Interviewer: The target is a DUF2218 domain-containing protein from Alphaproteobacteria, possibly just one domain of it, and the binder is a nanobody of 122 residues.

Target sequence: MARSEARVAIESPARYLGQLCKHFAHRLPVTQEPGHGAIAFPMGLCLLEAEGGVLLLRAEAEDAAALEQVQEVVSRHLMRFSFRTPPEIAWVALGAA

Starting binder: QVQLVESGGGLVQPGGSLRLSCAASGRTTGFMSGRAMAWFRQAPGQGLEAVATIYDSGSFRYYADSVKGRFTISRDNSKNTLYLQMNSLRAEDTAVYYCAASRRGGEYFDYWGQGTLVTVSS

Co-folded model of the target and the binder:
């Protein structure tokens, strides 16, 4: 199992969390609560948390290749939604648990 | 050419248990290997709700909060079969349950079964 996270400094992180969840909810398993979300892509999970000017993204997948796919899909959509003020998105690998 | 076929639905009393099965049939042996599998449900007059997802290894799983601790998703890739063990059933679990599979490398679930009805004594 491979895991990574990105702590994205962004204005209104809860709004972007909602946008990401709503975008995928029509075609994928999505859970959304205030300040929290989960998107179950076929290649892995993305967990979302909105707190204090940060959108926390956590990706989980069975291997590094699948993890990279989750990271790419989530990053691509966040960049598209935030095109006027693009955030910096840097994924950091998490150790094996 | 591959079809997903659900079975095991029926009438059960609140607090009871059911086990749903989904078999992948057709020419392709090993259909489920390399694919995520999922259960969705649709209650009368409501939209489609995701219930649980299981990834290829079988040890990596996701559950909706509404079923967490009560339902267990599992898979047997050698039999091309997906399972949903449903315990402590409630009236709100009444729905048509659908089996779904991803394409390999796909971002969405593209294969769907016809559904099996679960009615919890209501």
């Amino acid at each position: 199992m491979a895991r990574s996270e990105a702590r994205v400094a962004i204005e209104s992180p809860a709004r972007y969390l909602g946008q990401l969840c709503k975008h995928f909810a029509h075609r994928l398993p999505v859970t959304q609560e205030p300040g929290h979300g989960a998107i179950a892509f076929p290649m892995g999970l993305c967990l979302l948390e909105a707190e204090g000017g940060v959108l926390l993204l956590r990706a989980e997948a069975e291997d590094a290749a699948a993890l990279e796919q989750v990271q790419e899909v989530v990053s691509r959509h966040l960049m598209r939604f935030s095109f006027r003020t693009p955030p910096e998105i840097a994924w950091v690998a998490l150790g094996a648990a | 050419q591959v079809q997903l076929v659900e079975s095991g639905g029926g009438l059960v009393q609140p607090g009871g248990s059911l086990r749903l099965s989904c078999a992948a049939s057709g020419r392709t042996t090993g259909f489920m290997s390399g694919r995520a599998m999922a259960w969705f449900r649709q209650a009368p007059g409501q939209g489609l709700e995701a219930v649980a997802t299981i990834y290829d290894s079988g040890s990596f799983r996701y559950y909706a909060d509404s079923v967490k601790g009560r339902f267990t998703i599992s898979r047997d890739n050698s039999k091309n079969t997906l399972y949903l063990q449903m315990n402590s059933l409630r009236a709100e679990d009444t729905a048509v349950y659908y089996c779904a599979a991803s394409r390999r490398g796909g971002e969405y679930f593209d294969y769907w079964g016809q559904g099996t009805l679960v009615t919890v004594s209501s």

Where is the site?

Designer: It spans target strands around Ala40 and Leu45, loops bearing Arg27 to Pro29, Pro42, Met43 and Glu62, and helical residues including Phe24, Val73 and Arg76. Numbering is sequential along each chain, with no antibody scheme. All structures and outcomes here are computed predictions, untested by experiment.

Interviewer: How does the binder fare with Tyr62Leu/Glu107Met?

Designer: It ranks lower than the start, which remains the working design. In CDR2, Tyr62 hydrogen-bonds to the target's Thr31 and rests on its Ala38, Ala40 and Leu45. In CDR3, Glu107 forms a salt bridge with target Arg76. Neither replacement can make those polar bonds, but the variant cannot be placed reliably, and the two effects cannot be separated.

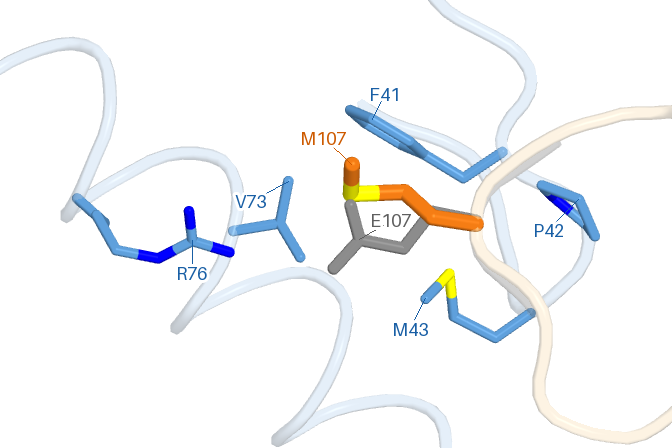
Glu107Met with target Phe41, Met43, Val73 and Arg76, showing the old side chain in gray, the new in orange and the target residues in blue. Throughout, dashed lines are the polar contacts of just the one model drawn; the discussion ignores those that don't recur across predictions.

Interviewer: And Glu107Tyr alone?

Designer: That is predicted to be harmful. Glu107 lies against target Val73 and pairs with Arg76, although the like-charged Glu72 is nearby. The tyrosine variant has no dependable binding geometry, so I can only infer that the salt bridge is worth more than the repulsion costs.

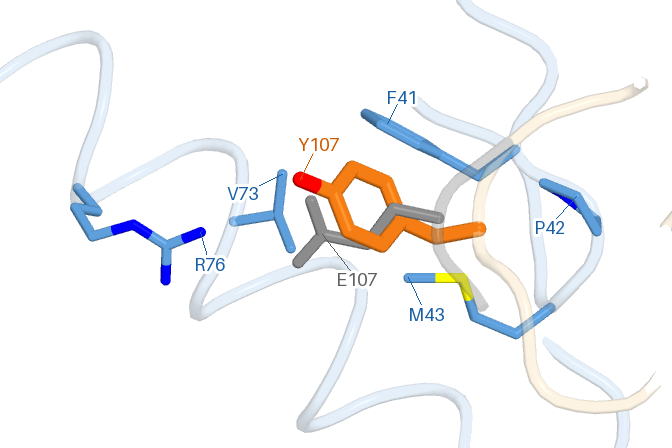
Glu107Tyr with target Phe41, Met43, Val73 and Arg76.

Interviewer: What about Asp56Pro, in CDR2?

Designer: Computed binding goes up, and this becomes the working design. The backbone of Asp56 hydrogen-bonds to target Glu62, whereas proline only grazes it. Elsewhere, binder Glu107 gains contact with target Met43. Proline may hold the loop in a suitable shape, and it also removes a negative charge beside an acidic target residue.

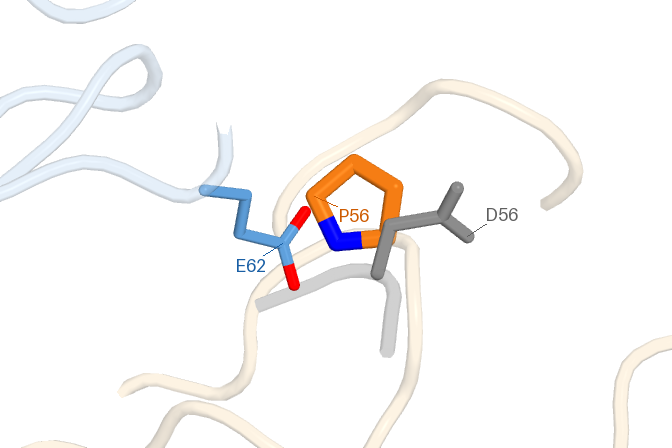
Asp56Pro beside target Glu62.

Interviewer: What happens with Tyr55His/Glu107Val?

Designer: It ranks far lower. Tyr55, in CDR2, hydrogen-bonds to the target backbone at Phe41 and Gly44 and lies against Pro42, Met43, Gly44 and Glu62. Histidine retains only the interactions with Met43 and Gly44. Val107 touches target Phe41 and Val73 but cannot pair with Arg76, and binder Phe109 loses target Pro29. Either change could be responsible.

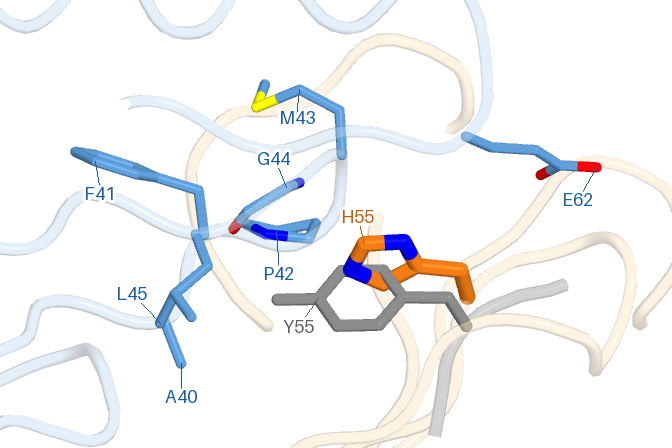
Tyr55His with target Ala40 through Leu45 and Glu62.

Interviewer: And Ser59Arg/Arg61Thr, both in CDR2?

Designer: The pair is predicted to be beneficial, and both are carried forward. Neither original residue contacts the target consistently, nor does Thr61, and Arg59 just brushes target Glu62. Moving a positive charge toward that glutamate might help, but the contacts do not really explain the gain.

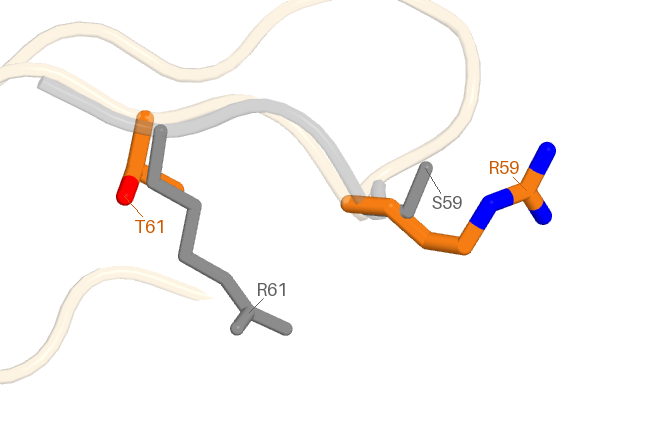
The binder changes Ser59Arg/Arg61Thr, with no target residue near enough to draw.

Interviewer: How about Tyr55Val/Gly106Pro?

Designer: Computed binding goes down sharply. Valine lacks the reach and hydroxyl of Tyr55, and proline would constrain CDR3 where Gly106 skims target Pro42 and Met43. Both are plausible causes, but there is no trustworthy model of this complex to inspect.

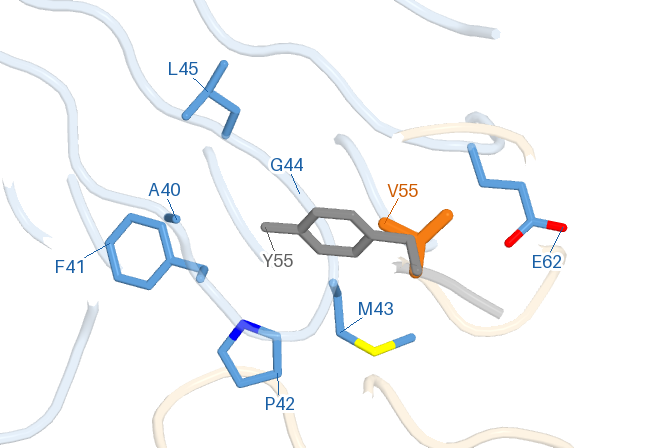
Tyr55Val with target Ala40 through Leu45 and Glu62.

Interviewer: What does Phe60Tyr do?

Designer: It is predicted to be very harmful. Phe60, in CDR2, sits against the target's Met1, Leu45, Glu60 and Glu62. Tyrosine adds a hydrogen bond to the Met1 backbone but loses Leu45 and Glu60, while binder Tyr55 loses its bond to target Gly44. Accommodating the hydroxyl seems to pull the ring off its hydrophobic seat.

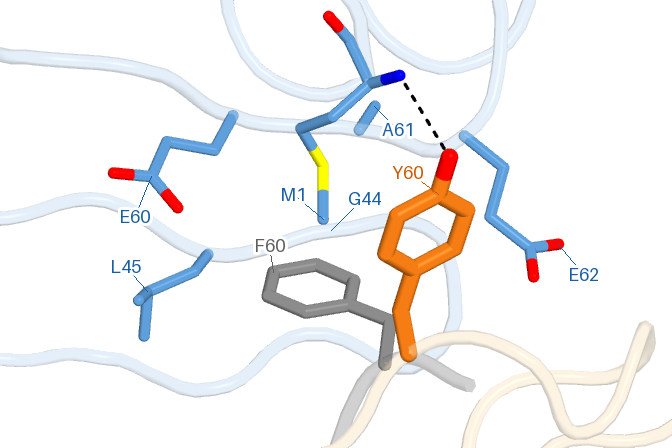
Phe60Tyr among target Met1, Leu45, Glu60 and Glu62.

Interviewer: And Pro56Arg?

Designer: It underperforms badly in silico. Where proline hardly meets target Glu62, arginine makes a backbone hydrogen bond to it and salt bridges to both Glu62 and Asp63. Those contacts do not account for the drop. Perhaps exposed charge pairs, which compete with water, are worth less than proline's restraint on the loop.

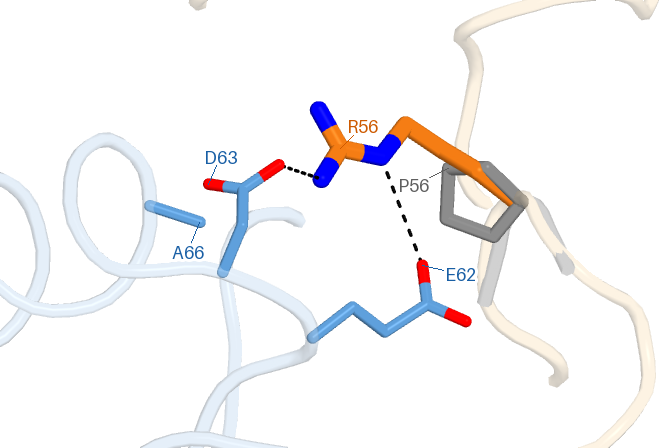
Pro56Arg with target Glu62, Asp63 and Ala66.

Interviewer: What about Gly105Met, in CDR3?

Designer: That is predicted to be neutral, so the working design keeps glycine. Methionine turns a glancing contact with target Gln69 into a fuller one. There appears to be room here, but little reward for laying a hydrophobic chain on a polar residue.

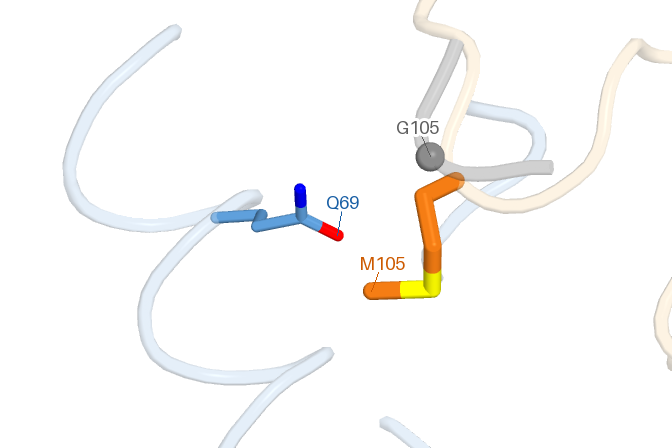
Gly105Met beside target Gln69.

Interviewer: How does Gly106Leu/Tyr108Lys compare?

Designer: It ranks much lower. Tyr108, in CDR3, nestles against the target's Phe24, Arg27 and Leu28, while lysine makes only faint contact with Arg27, Leu28 and Pro42. Leu106 adds nothing over glycine, and binder Glu107 loses target Met43. Trading a ring for a positive charge near an arginine looks costly, though the leucine may contribute too.

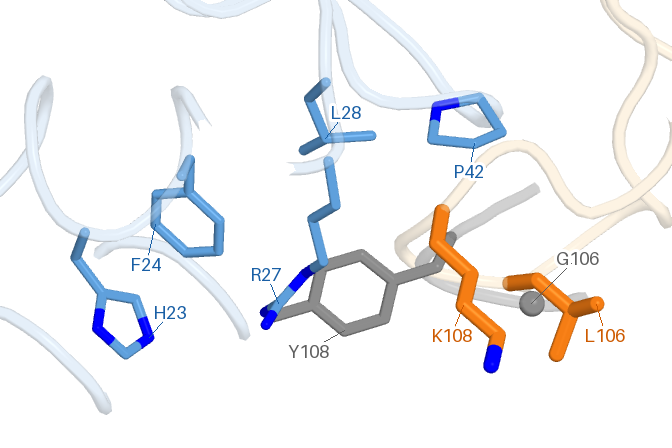
Gly106Leu/Tyr108Lys with target Phe24, Arg27, Leu28 and Pro42.

Interviewer: And Phe109Met, also in CDR3?

Designer: It outperforms the working design in silico and takes its place. Phe109 touches target Leu28 and Pro42, whereas methionine lies on Pro29 and forms a main-chain hydrogen bond with the backbone of Arg27. A flexible side chain may let the two backbones approach. The effects spread: binder Thr53 gains target Ala40, binder Tyr62 exchanges Thr31 and Ala40 for Leu47, and binder Glu107 loses Met43.

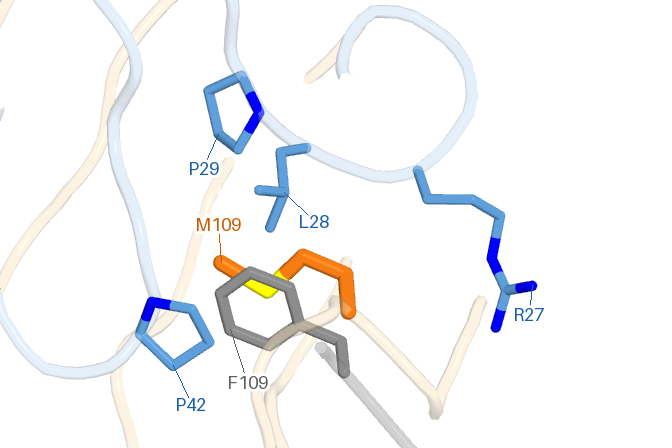
Phe109Met with target Arg27, Leu28, Pro29 and Pro42.

Interviewer: What does Tyr55Met do?

Designer: It is predicted to be strongly deleterious. Methionine still covers target Pro42, Met43 and Gly44, but gives up tyrosine's backbone hydrogen bonds and its contact with Glu62. Binder Ser57 also loses its backbone bond to Glu62, and binder Tyr62 leaves target Leu47. This single change suggests that hydrophobic contact alone is not enough at position 55.

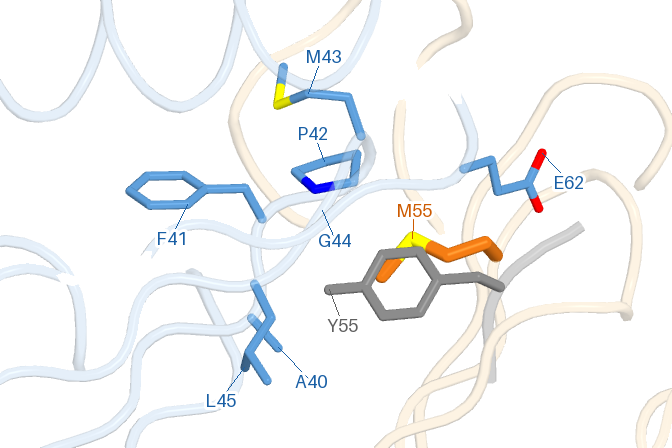
Tyr55Met with target Ala40 through Leu45 and Glu62.

Interviewer: How about Pro56His/Phe60Met?

Designer: Computed binding goes down a long way. His56 hydrogen-bonds to target Glu62, and Met60 keeps all of phenylalanine's partners while adding target Ala61. Binder Tyr62 regains target Thr31 but loses Leu47. The contacts leave the drop unexplained, although replacing two fairly rigid residues with more mobile ones may matter.

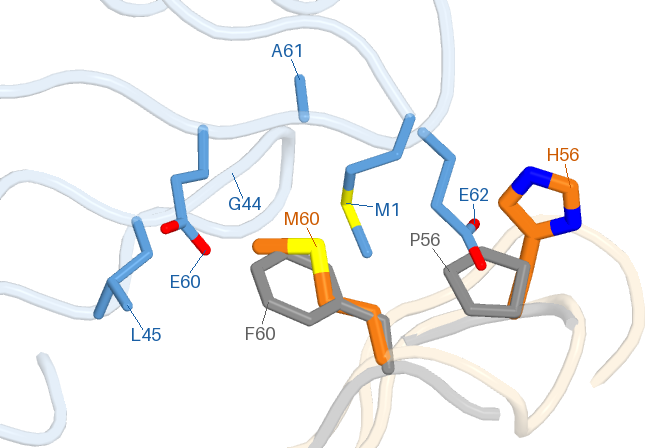
Pro56His/Phe60Met with target Met1, Leu45, Glu60, Ala61 and Glu62.

Interviewer: And Thr53Tyr, in CDR2?

Designer: This variant ranks far lower. Thr53 fits against target Ala40, and with tyrosine the prediction settles on no convincing arrangement. My inference is that the space is too tight for a large ring.

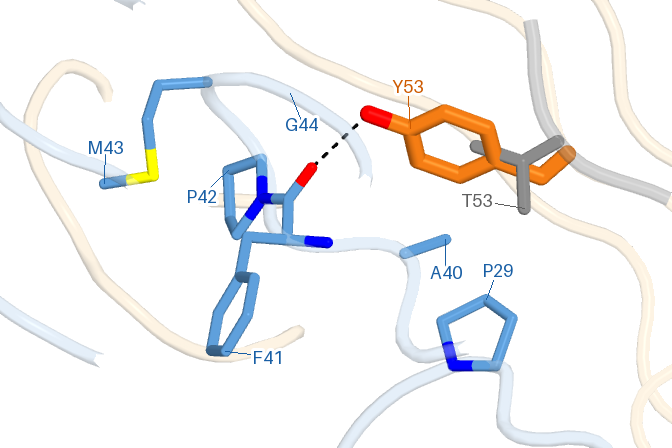
Thr53Tyr with target Pro29 and Ala40 through Gly44.

Interviewer: What happens with Gly106Asp?

Designer: It is predicted to be highly deleterious. Aspartate, like glycine, scarcely reaches target Pro42 and Met43. Binder Tyr62 swaps target Leu47 for Thr31, and binder Glu107 is no longer close to target Glu72. None of that clearly explains the loss, but CDR3 may need a backbone shape that glycine adopts most easily.

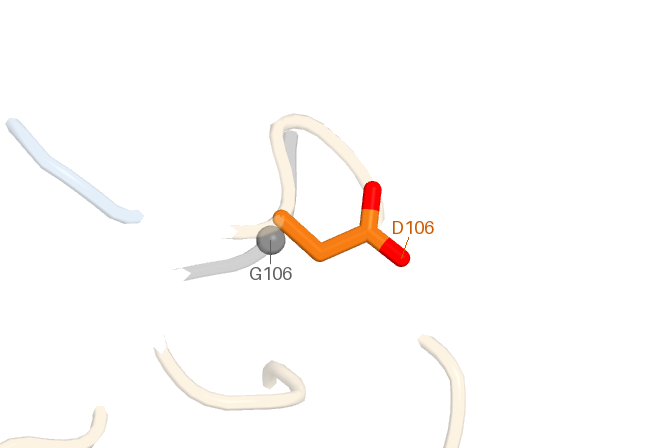
The binder change Gly106Asp, with no target residue near enough to draw.

Interviewer: And Gly106Leu/Glu107Tyr?

Designer: It underperforms by a wide margin in silico. Leu106 only grazes target Pro42. Tyr107 contacts target Phe24, Met43 and Val73 but forfeits the Arg76 salt bridge. Meanwhile binder Tyr108 loses Phe24, and binder Asp110 loses a salt bridge with target Arg27. The pair seems to unsettle neighboring CDR3 contacts.

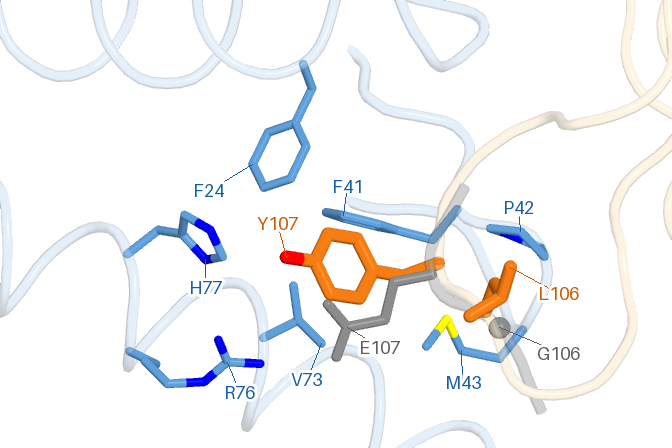
Gly106Leu/Glu107Tyr with target Phe24, Pro42, Met43, Val73 and Arg76.

Interviewer: What about Tyr55Lys?

Designer: Computed binding goes down steeply. The binder's placement is too uncertain to assign new contacts. Presumably a flexible, charged chain cannot reproduce the way tyrosine both covers the target's Pro42 loop and bonds to the adjoining backbone.

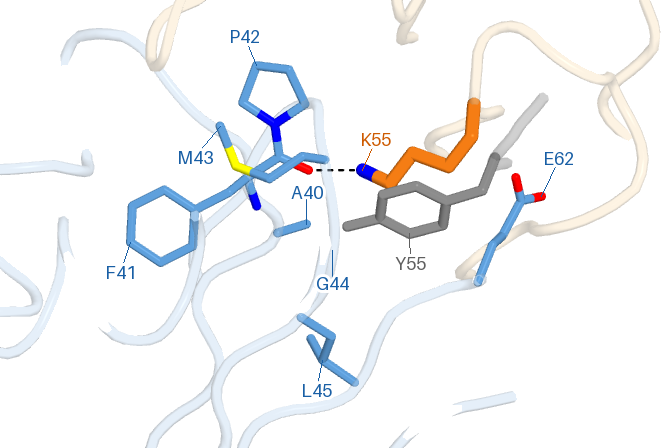
Tyr55Lys with target Ala40 through Leu45 and Glu62.

Interviewer: How does Tyr55Ile/Phe60Ile fare?

Designer: It ranks much lower. Ile55 loses tyrosine's hydrogen bonds and keeps only marginal contacts. Ile60 touches target Met1, Glu60 and Ala61, but no longer Leu45 or Glu62. Binder Ser57 loses its backbone bond to Glu62, and binder Tyr62 loses target Leu47. A new salt bridge from binder Arg59 to Glu62 and a contact from binder Thr53 to target Pro29 apparently cannot compensate.

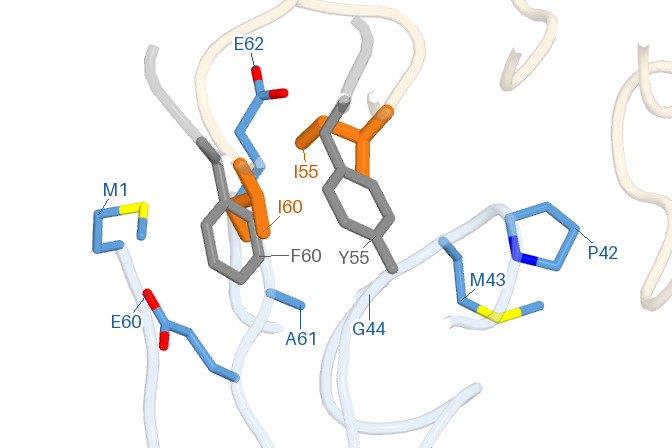
Tyr55Ile/Phe60Ile with target Met1, Pro42 through Gly44 and Glu60 through Glu62.

Interviewer: Which design is best overall?

Designer: The one carrying Asp56Pro/Ser59Arg/Arg61Thr/Phe109Met. It ranks far higher than the start, and its interface is predicted with confidence.

Final binder: QVQLVESGGGLVQPGGSLRLSCAASGRTTGFMSGRAMAWFRQAPGQGLEAVATIYPSGRFTYYADSVKGRFTISRDNSKNTLYLQMNSLRAEDTAVYYCAASRRGGEYMDYWGQGTLVTVSS

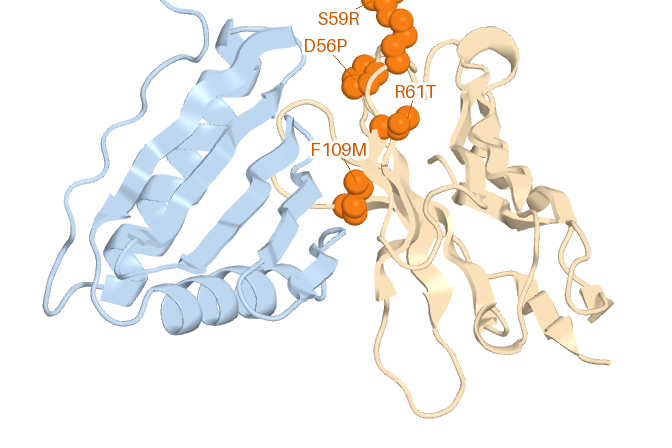
The whole final complex, with the target in pale blue, the binder in pale orange and the side chains that differ from the start as orange spheres.

Interviewer: So what does this target want from a binder?

Designer: In CDR2, the predictions favor tyrosine at 55, bonding to the target backbone at Phe41 and Gly44, and phenylalanine at 60, against target Met1 and Leu45. They prefer proline at 56, a compact residue such as threonine at 53, and Arg59 with Thr61, judged only as a pair. Binder Ser57 and Tyr62 also contact the target, though no variant isolates either.

In CDR3, they favor glycine at 106, glutamate at 107 facing target Arg76, and methionine at 109 over target Pro29. An aromatic residue at 108 probably suits the target's Phe24 and Leu28, and binder Asp110 pairs with target Arg27. Position 105 tolerates methionine without gain.

The predictions argue against replacing Tyr55, adding a hydroxyl to Phe60, putting a large ring at 53, giving 106 a side chain or removing the acid at 107. An extra hydrogen bond or salt bridge is no guarantee of better computed binding here, where side-chain fit and loop shape appear to count for more.